Client: The target is a head-to-tail connector protein: MTVTKVRVNKRAFRELRKSEPVQARLLEVGEVVAQDANLDHQVTADVAQNGPVDDGPSYTADLHVGKNRARVSVVTATGRAMGHERRTSSLLRAAARR

My starting design is a 68-residue minibinder: QRIFFLRIYRRGRLTEGVVEVINGRLRFRITRVTPVPLPPKGPYNYRVVIELDDDGEIESIDVYYYDQ

Co-folded model of the target and the binder:
Amino acid sequence: MTVTKVRVNKRAFRELRKSEPVQARLLEVGEVVAQDANLDHQVTADVAQNGPVDDGPSYTADLHVGKNRARVSVVTATGRAMGHERRTSSLLRAAARR
Amino acid sequence: QRIFFLRIYRRGRLTEGVVEVINGRLRFRITRVTPVPLPPKGPYNYRVVIELDDDGEIESIDVYYYDQ
Repeated sequence: MTVTKVRVNKRAFRELRKSEPVQARLLEVGEVVAQDANLDHQVTADVAQNGPVDDGPSYTADLHVGKNRARVSVVTATGRAMGHERRTSSLLRAAARR
Repeated sequence: QRIFFLRIYRRGRLTEGVVEVINGRLRFRITRVTPVPLPPKGPYNYRVVIELDDDGEIESIDVYYYDQ
């Protein structure tokens, strides 16, 4: 494990946290989390009761670049996905597994 | 094994705490509950915002419930 103990100037740190490689990695991880949650929704009791999930992706990942850092947002993209997430915490569980 | 911050926005309250993930089990320890307004509703009623550290590990999760 490498621990960075050096405090460089705040501008350089902000630029690193918003850099293209960091953005790509953030989106990659967010998309894996969304994919895991989407697969969970497709195999659950909701599908058994209400039919296949066919109204688009249930969960989507979006990259956000703020003032100080980039971050990834994974959202329920449909009302059906919101119901699933409220009942099962599928997205939260997927994120915790990472 | 892992620790991250969790913020839950629901019914005019912000519940904050720390989640520990030990052997695949989640333990949420609430540290603060404060009143806050929710953002306006969008096309979805539920949003989870995940922030990762530079190593790609979860640093925080914000959960927005729009069921009110």

How does it sit?

Consultant: The prediction finds no reliable placement for it. All structures and binding changes here come from computer modelling, not from experiments.

Client: What about mutating the binder's Y to H at position 44, E to A at 51 and L to M at 52?

Consultant: Predicted binding is essentially unchanged. This mutant has no dependable placement either, so the starting design remains the incumbent.

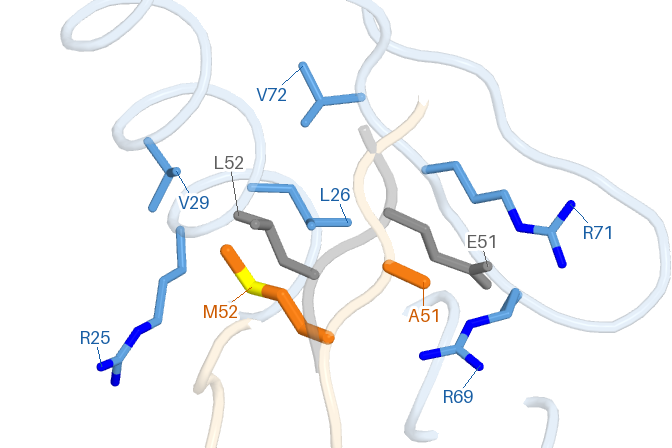
The mutations at binder positions 51 and 52 near target R25, R69 and R71, with old side chains gray, new ones orange and target residues blue. Here and below, any dashes link polar atoms that lie close in one sampled model; only those that persist from model to model count as bonds in the text.

Client: Q to H at position 1, L to R at 26 and K to P at 41?

Consultant: The calculation strongly favors this mutant, which becomes the incumbent. The binder now settles, pairing its fourth strand with the target strand around V72 to T76. Binder R26 rests against target R97 and hydrogen-bonds to the backbone of R98, while H1 and P41 make no lasting contact. Arginine may help secure the target's tail, but the three mutations arrive together.

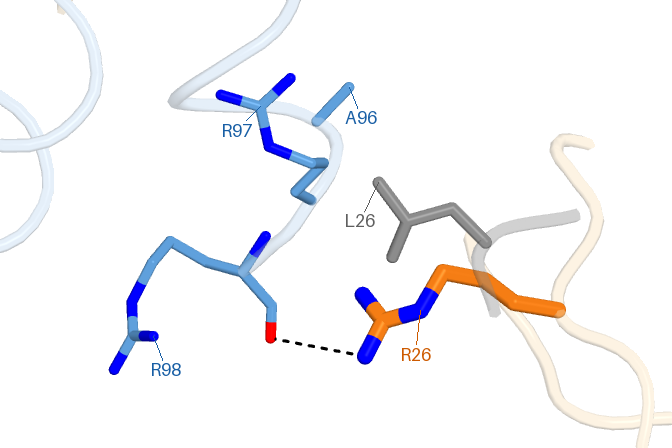
L to R at position 26 beside target A96, R97 and R98, with the old binder overlaid on the new pose.

Client: F to I at position 5, R to I at 26 and D to N at 55?

Consultant: Binding is predicted to weaken sharply. I26 touches target A96 and R97, but its hydrocarbon side chain cannot keep arginine's hydrogen bond. Binder V48 also loses target A95. Positions 5 and 55 stay off the interface.

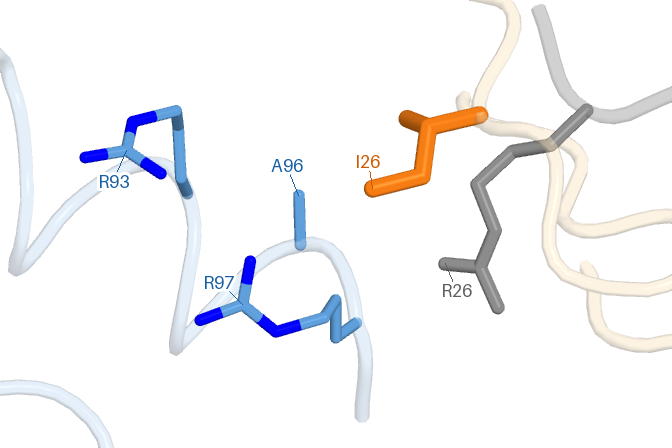
R to I at position 26 near target R93, A96 and R97, with the old binder overlaid on the new pose.

Client: P to G at position 43, I to L at 50 and E to Y at 59?

Consultant: This is heavily disfavored by the calculation. L50 keeps the backbone pairing with target V72 but loses V29, suggesting that isoleucine's shape fits better between the target's strand and helix. Positions 43 and 59 only graze the target, before and after.

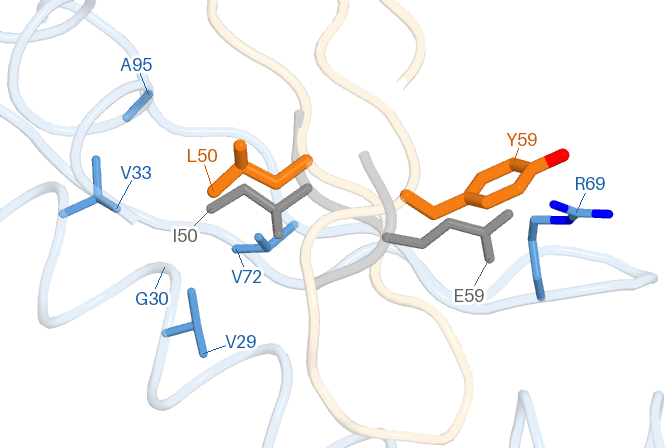
I to L at position 50 and E to Y at 59, with target V29, R69 and V72.

Client: I to T at position 3, P to K at 43 and D to N at 55?

Consultant: The calculation has no real preference, so the incumbent stays. P43 only brushes target M82, and none of the new residues holds a contact.

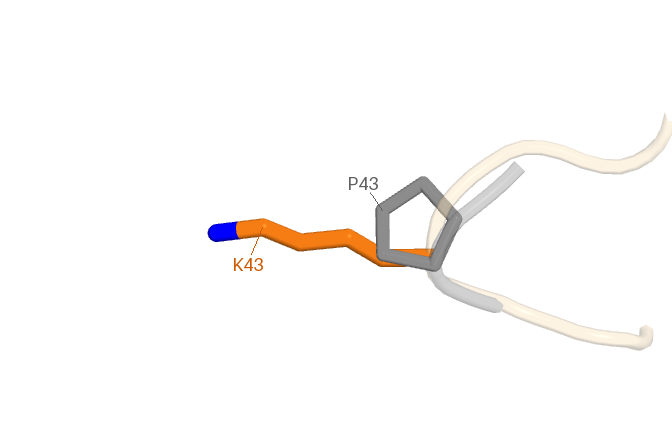
P to K at position 43, with no target residue close enough to draw.

Client: R to W at position 26, Y to E at 46 and I to V at 50?

Consultant: These are predicted to impair binding severely, and the placement becomes uncertain. Besides removing R26, they shorten I50 and replace a ring lying against target T76, M82, E85 and R86. A glutamate there might be repelled by E85.

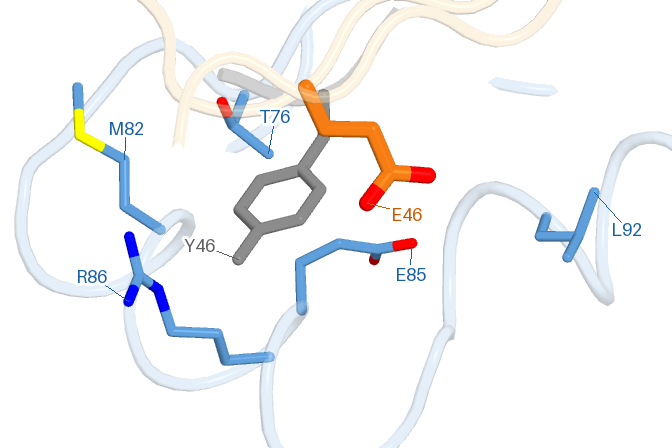
Y to E at position 46 among target T76, M82, E85 and R86.

Client: Y to M at position 46, E to N at 51 and Y to L at 65?

Consultant: The calculation disfavors them. M46 keeps its backbone pairing and reaches target L91 and L92. However, neutral N51 gives up the salt bridges to target R69 and R71, and L65 loses tyrosine's hydrogen bond to target E85. Those polar losses plausibly outweigh the new contacts.

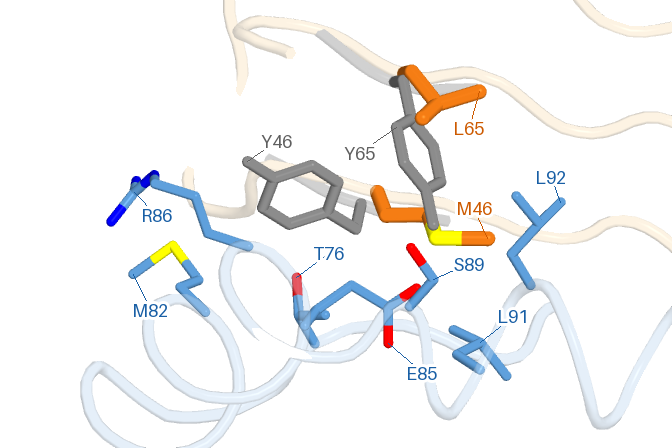
Y to M at position 46 and Y to L at 65, near target E85, L91 and L92.

Client: Y to L at position 44, I to Q at 58 and Y to Q at 65?

Consultant: Predicted binding weakens greatly, with no trustworthy placement left. In the incumbent, Y44 covers target V75, I58 meets V29 and R98, and Y65 lies against E85 and L92. Glutamine probably suits the nonpolar parts of these surfaces poorly.

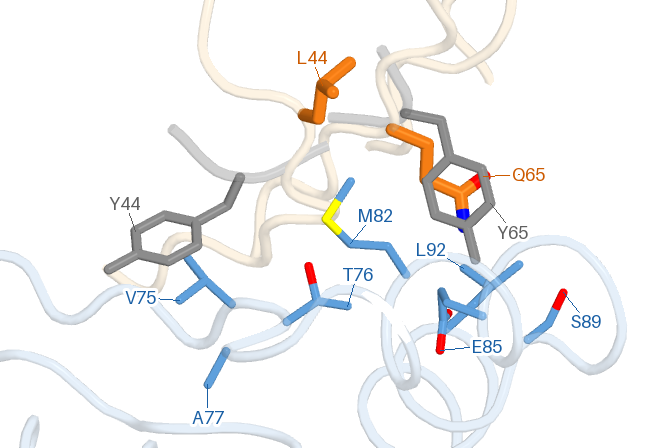
Y to L at position 44 and Y to Q at 65, near target V75, E85 and L92.

Client: F to I at position 5, R to L at 26 and P to K at 43?

Consultant: The mutant is strongly disfavored by the calculation and no longer docks convincingly. Of the replaced residues, only R26 has a firm contact, with target R97 and R98, making its loss the likeliest cause.

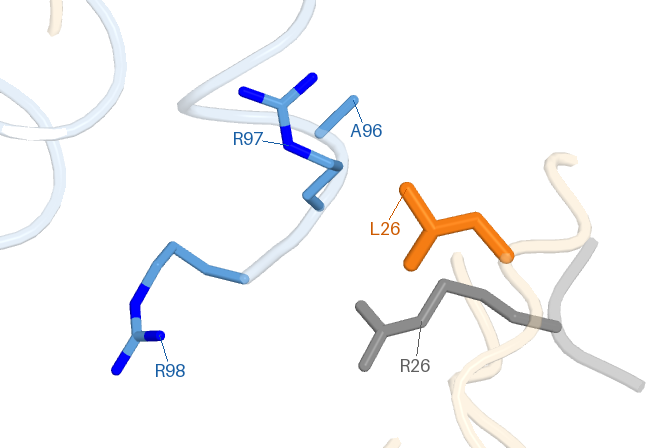
R to L at position 26 near target R97 and R98, with the mutant overlaid on the incumbent's pose.

Client: N to W at position 45, V to M at 48 and I to W at 58?

Consultant: They are predicted to weaken binding. W45 still meets target M82, M48 adds L92 to its contacts with L91 and A95, and W58 additionally reaches V33 and A95. Yet binder F4, I61 and V63 lose contacts, so the extra bulk may displace neighbors.

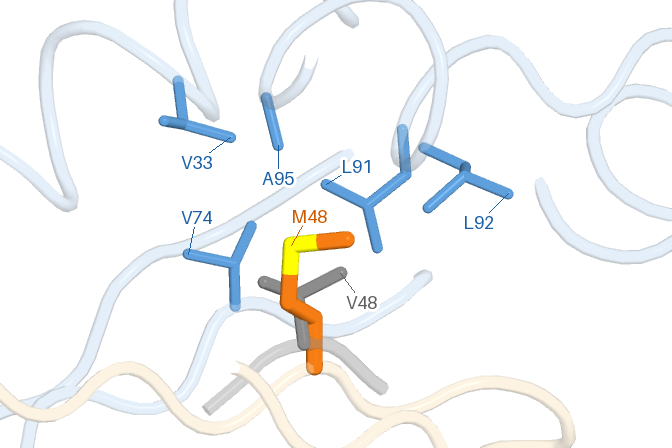
V to M at position 48 among target V74, L91, L92 and A95.

Client: F to I at position 5, P to K at 43 and Y to L at 46?

Consultant: This mutant is predicted to improve binding and becomes the incumbent. On the target, L46 leaves M82 and R86 for L91 and L92, retains E85 and adds a hydrogen bond to T76. Leucine against leucines is a plausible gain, though untested alone. I5 stays clear of the target and K43 only skims it, while binder Y65 lets go of E85.

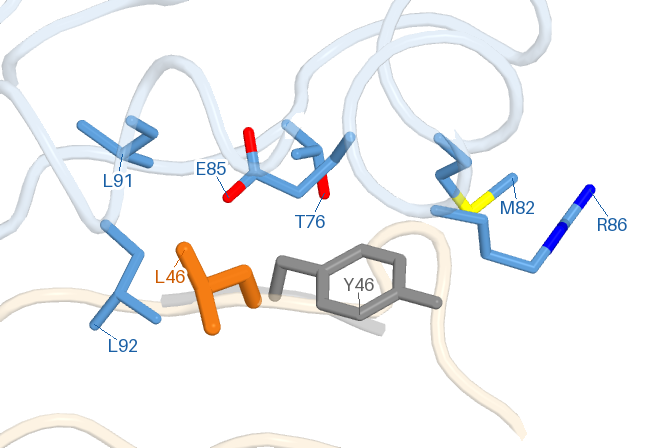
Y to L at position 46 with target T76, E85, L91 and L92.

Client: L to E at position 6, L to Y at 46 and D to N at 55?

Consultant: Expect a large predicted weakening of binding. Y46 lies against target T76, E85 and R86, missing the L91 and L92 that leucine reaches, and binder F4 and R26 lose target A96. Weaker hold on that helix may be responsible. E6 makes no contact, and N55 just grazes target R25.

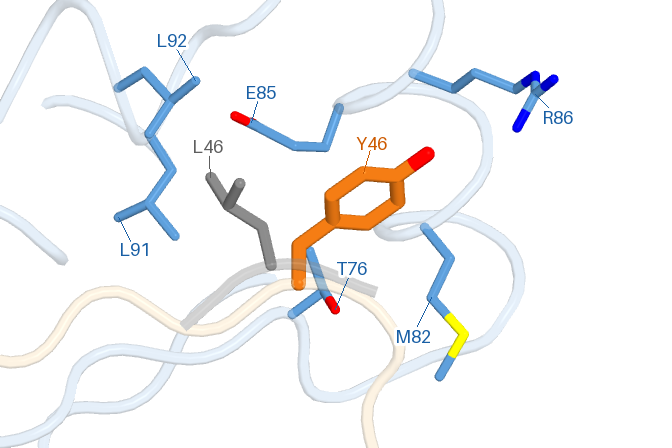
L to Y at position 46 with target E85, R86, L91 and L92.

Client: I to M at position 50, L to W at 52 and E to W at 59?

Consultant: Binding is predicted to be badly impaired, and the pose is unresolved. The incumbent's I50 fits against target V29 and V72, L52 against R25 and L26, and E59 forms a salt bridge with R69. The mutant removes that charge and may crowd this edge.

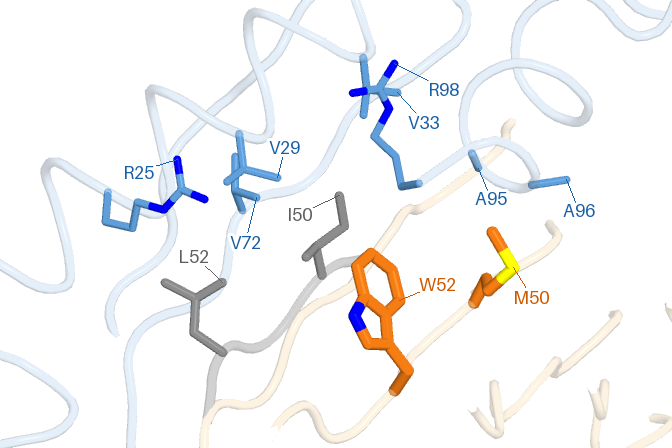
I to M at position 50 and L to W at 52 near target R25, V29 and V72, overlaid on the incumbent's pose.

Client: R to W at position 47, V to D at 49 and I to F at 50?

Consultant: The calculation disfavors this by a wide margin. W47 retains target S73 and V75, D49 forms a salt bridge with R71, and F50 extends to V33, V74 and A95. But binder R2, F4 and R26 lose contacts at the target's tail end. Perhaps the ring wedges the surfaces apart, or aspartate destabilizes the strand.

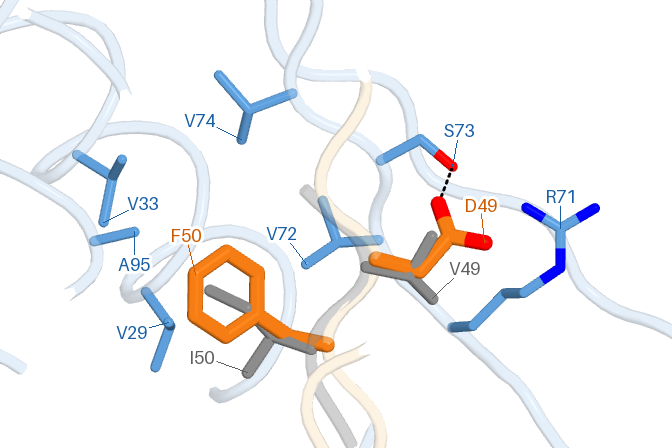
V to D at position 49 and I to F at 50, with target V29, R71, V72 and A95.

Client: Y to W at position 44, I to E at 50 and L to E at 52?

Consultant: These are predicted to weaken binding drastically, leaving no credible pose. Y44's contact with target V75 and T76 may suffer, but the likelier cost is putting charges where I50 and L52 cover the hydrophobic target residues L26, V29 and V72.

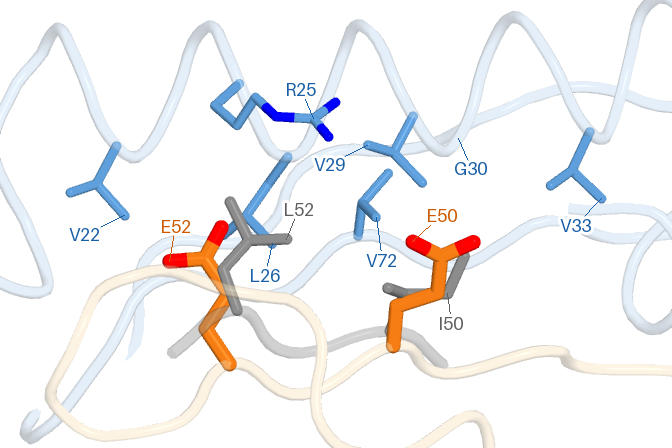
Glutamates replacing I50 and L52 near target L26, V29 and V72.

Client: L to M at position 46, E to I at 51 and I to V at 58?

Consultant: The calculation strongly disfavors the mutant and cannot place it reliably. Isoleucine cannot replace E51's salt bridges to target R69 and R71, and valine shortens I58's reach toward V29. Methionine's share is unclear, since an earlier mutant docks with it.

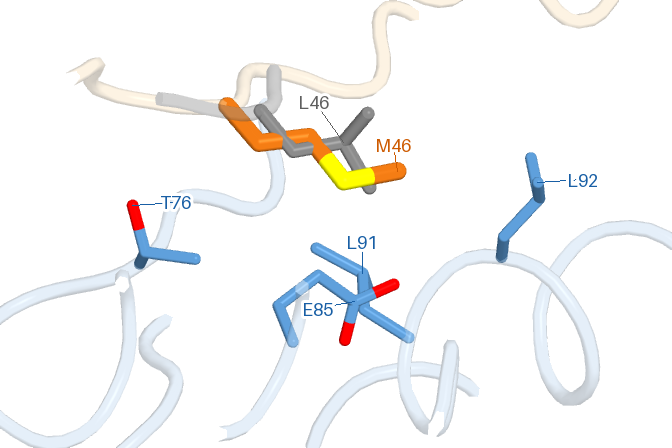
L to M at position 46 near target T76, E85, L91 and L92.

Client: I to T at position 3, L to E at 6 and L to Y at 46?

Consultant: Binding is predicted to strengthen, making this the incumbent. Y46 now keeps leucine's contacts with target E85, L91 and L92, and binder V19 and V21 join in at L92. The earlier, disfavored mutant with E6 and Y46 differs only in having I3 and N55, so tyrosine's fit seems to depend on context. T3 and E6 do not touch the target, and contacts do not explain that dependence.

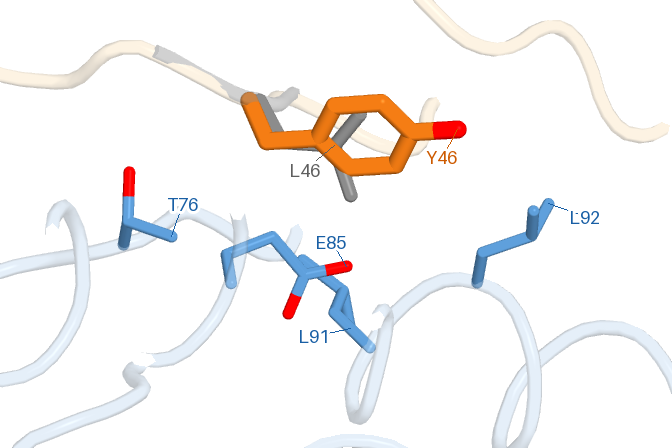
L to Y at position 46 beside target T76, E85, L91 and L92.

Client: Which design comes out best overall?

Consultant: That one, with a confidently modelled interface and much stronger predicted binding than the start: HRTFIERIYRRGRLTEGVVEVINGRRRFRITRVTPVPLPPPGKYNYRVVIELDDDGEIESIDVYYYDQ

It carries H1, T3, I5, E6, R26, P41 and K43, with the original Y46 restored.

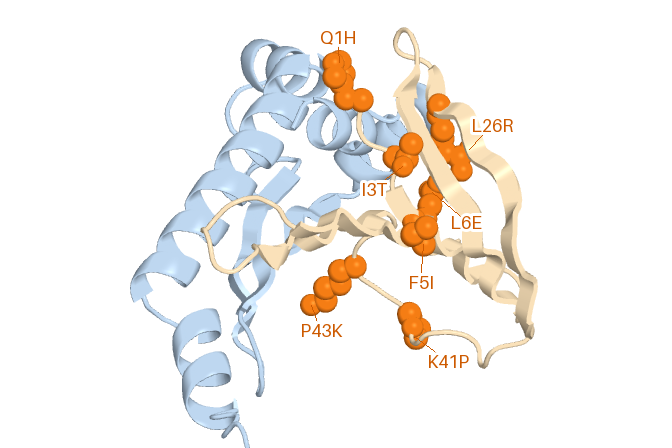
The final complex, with the target pale blue, the binder pale orange and side chains differing from the start as orange spheres.

Client: What does this target want from a binder?

Consultant: The predictions favor a strand whose backbone at positions 46, 48 and 50 pairs with target T76, V74 and V72. They favor tyrosine or leucine at 46 reaching target L91 and L92, compact valine at 48, and isoleucine at 50 against target V29. Binder L52 and I58 add hydrophobic cover nearby, while F4, V19 and V21 meet the helix around target L92.

Acidic residues at 51 and 59 complement target R69, and E51 also pairs with R71. Arginine is preferred at 26, although its final contact is target L92 rather than the tail.

Judging from combined mutations, the predictions argue against extra bulk at 48, 50, 52 and 58, polar replacements on that hydrophobic face, and removing E51 or R26.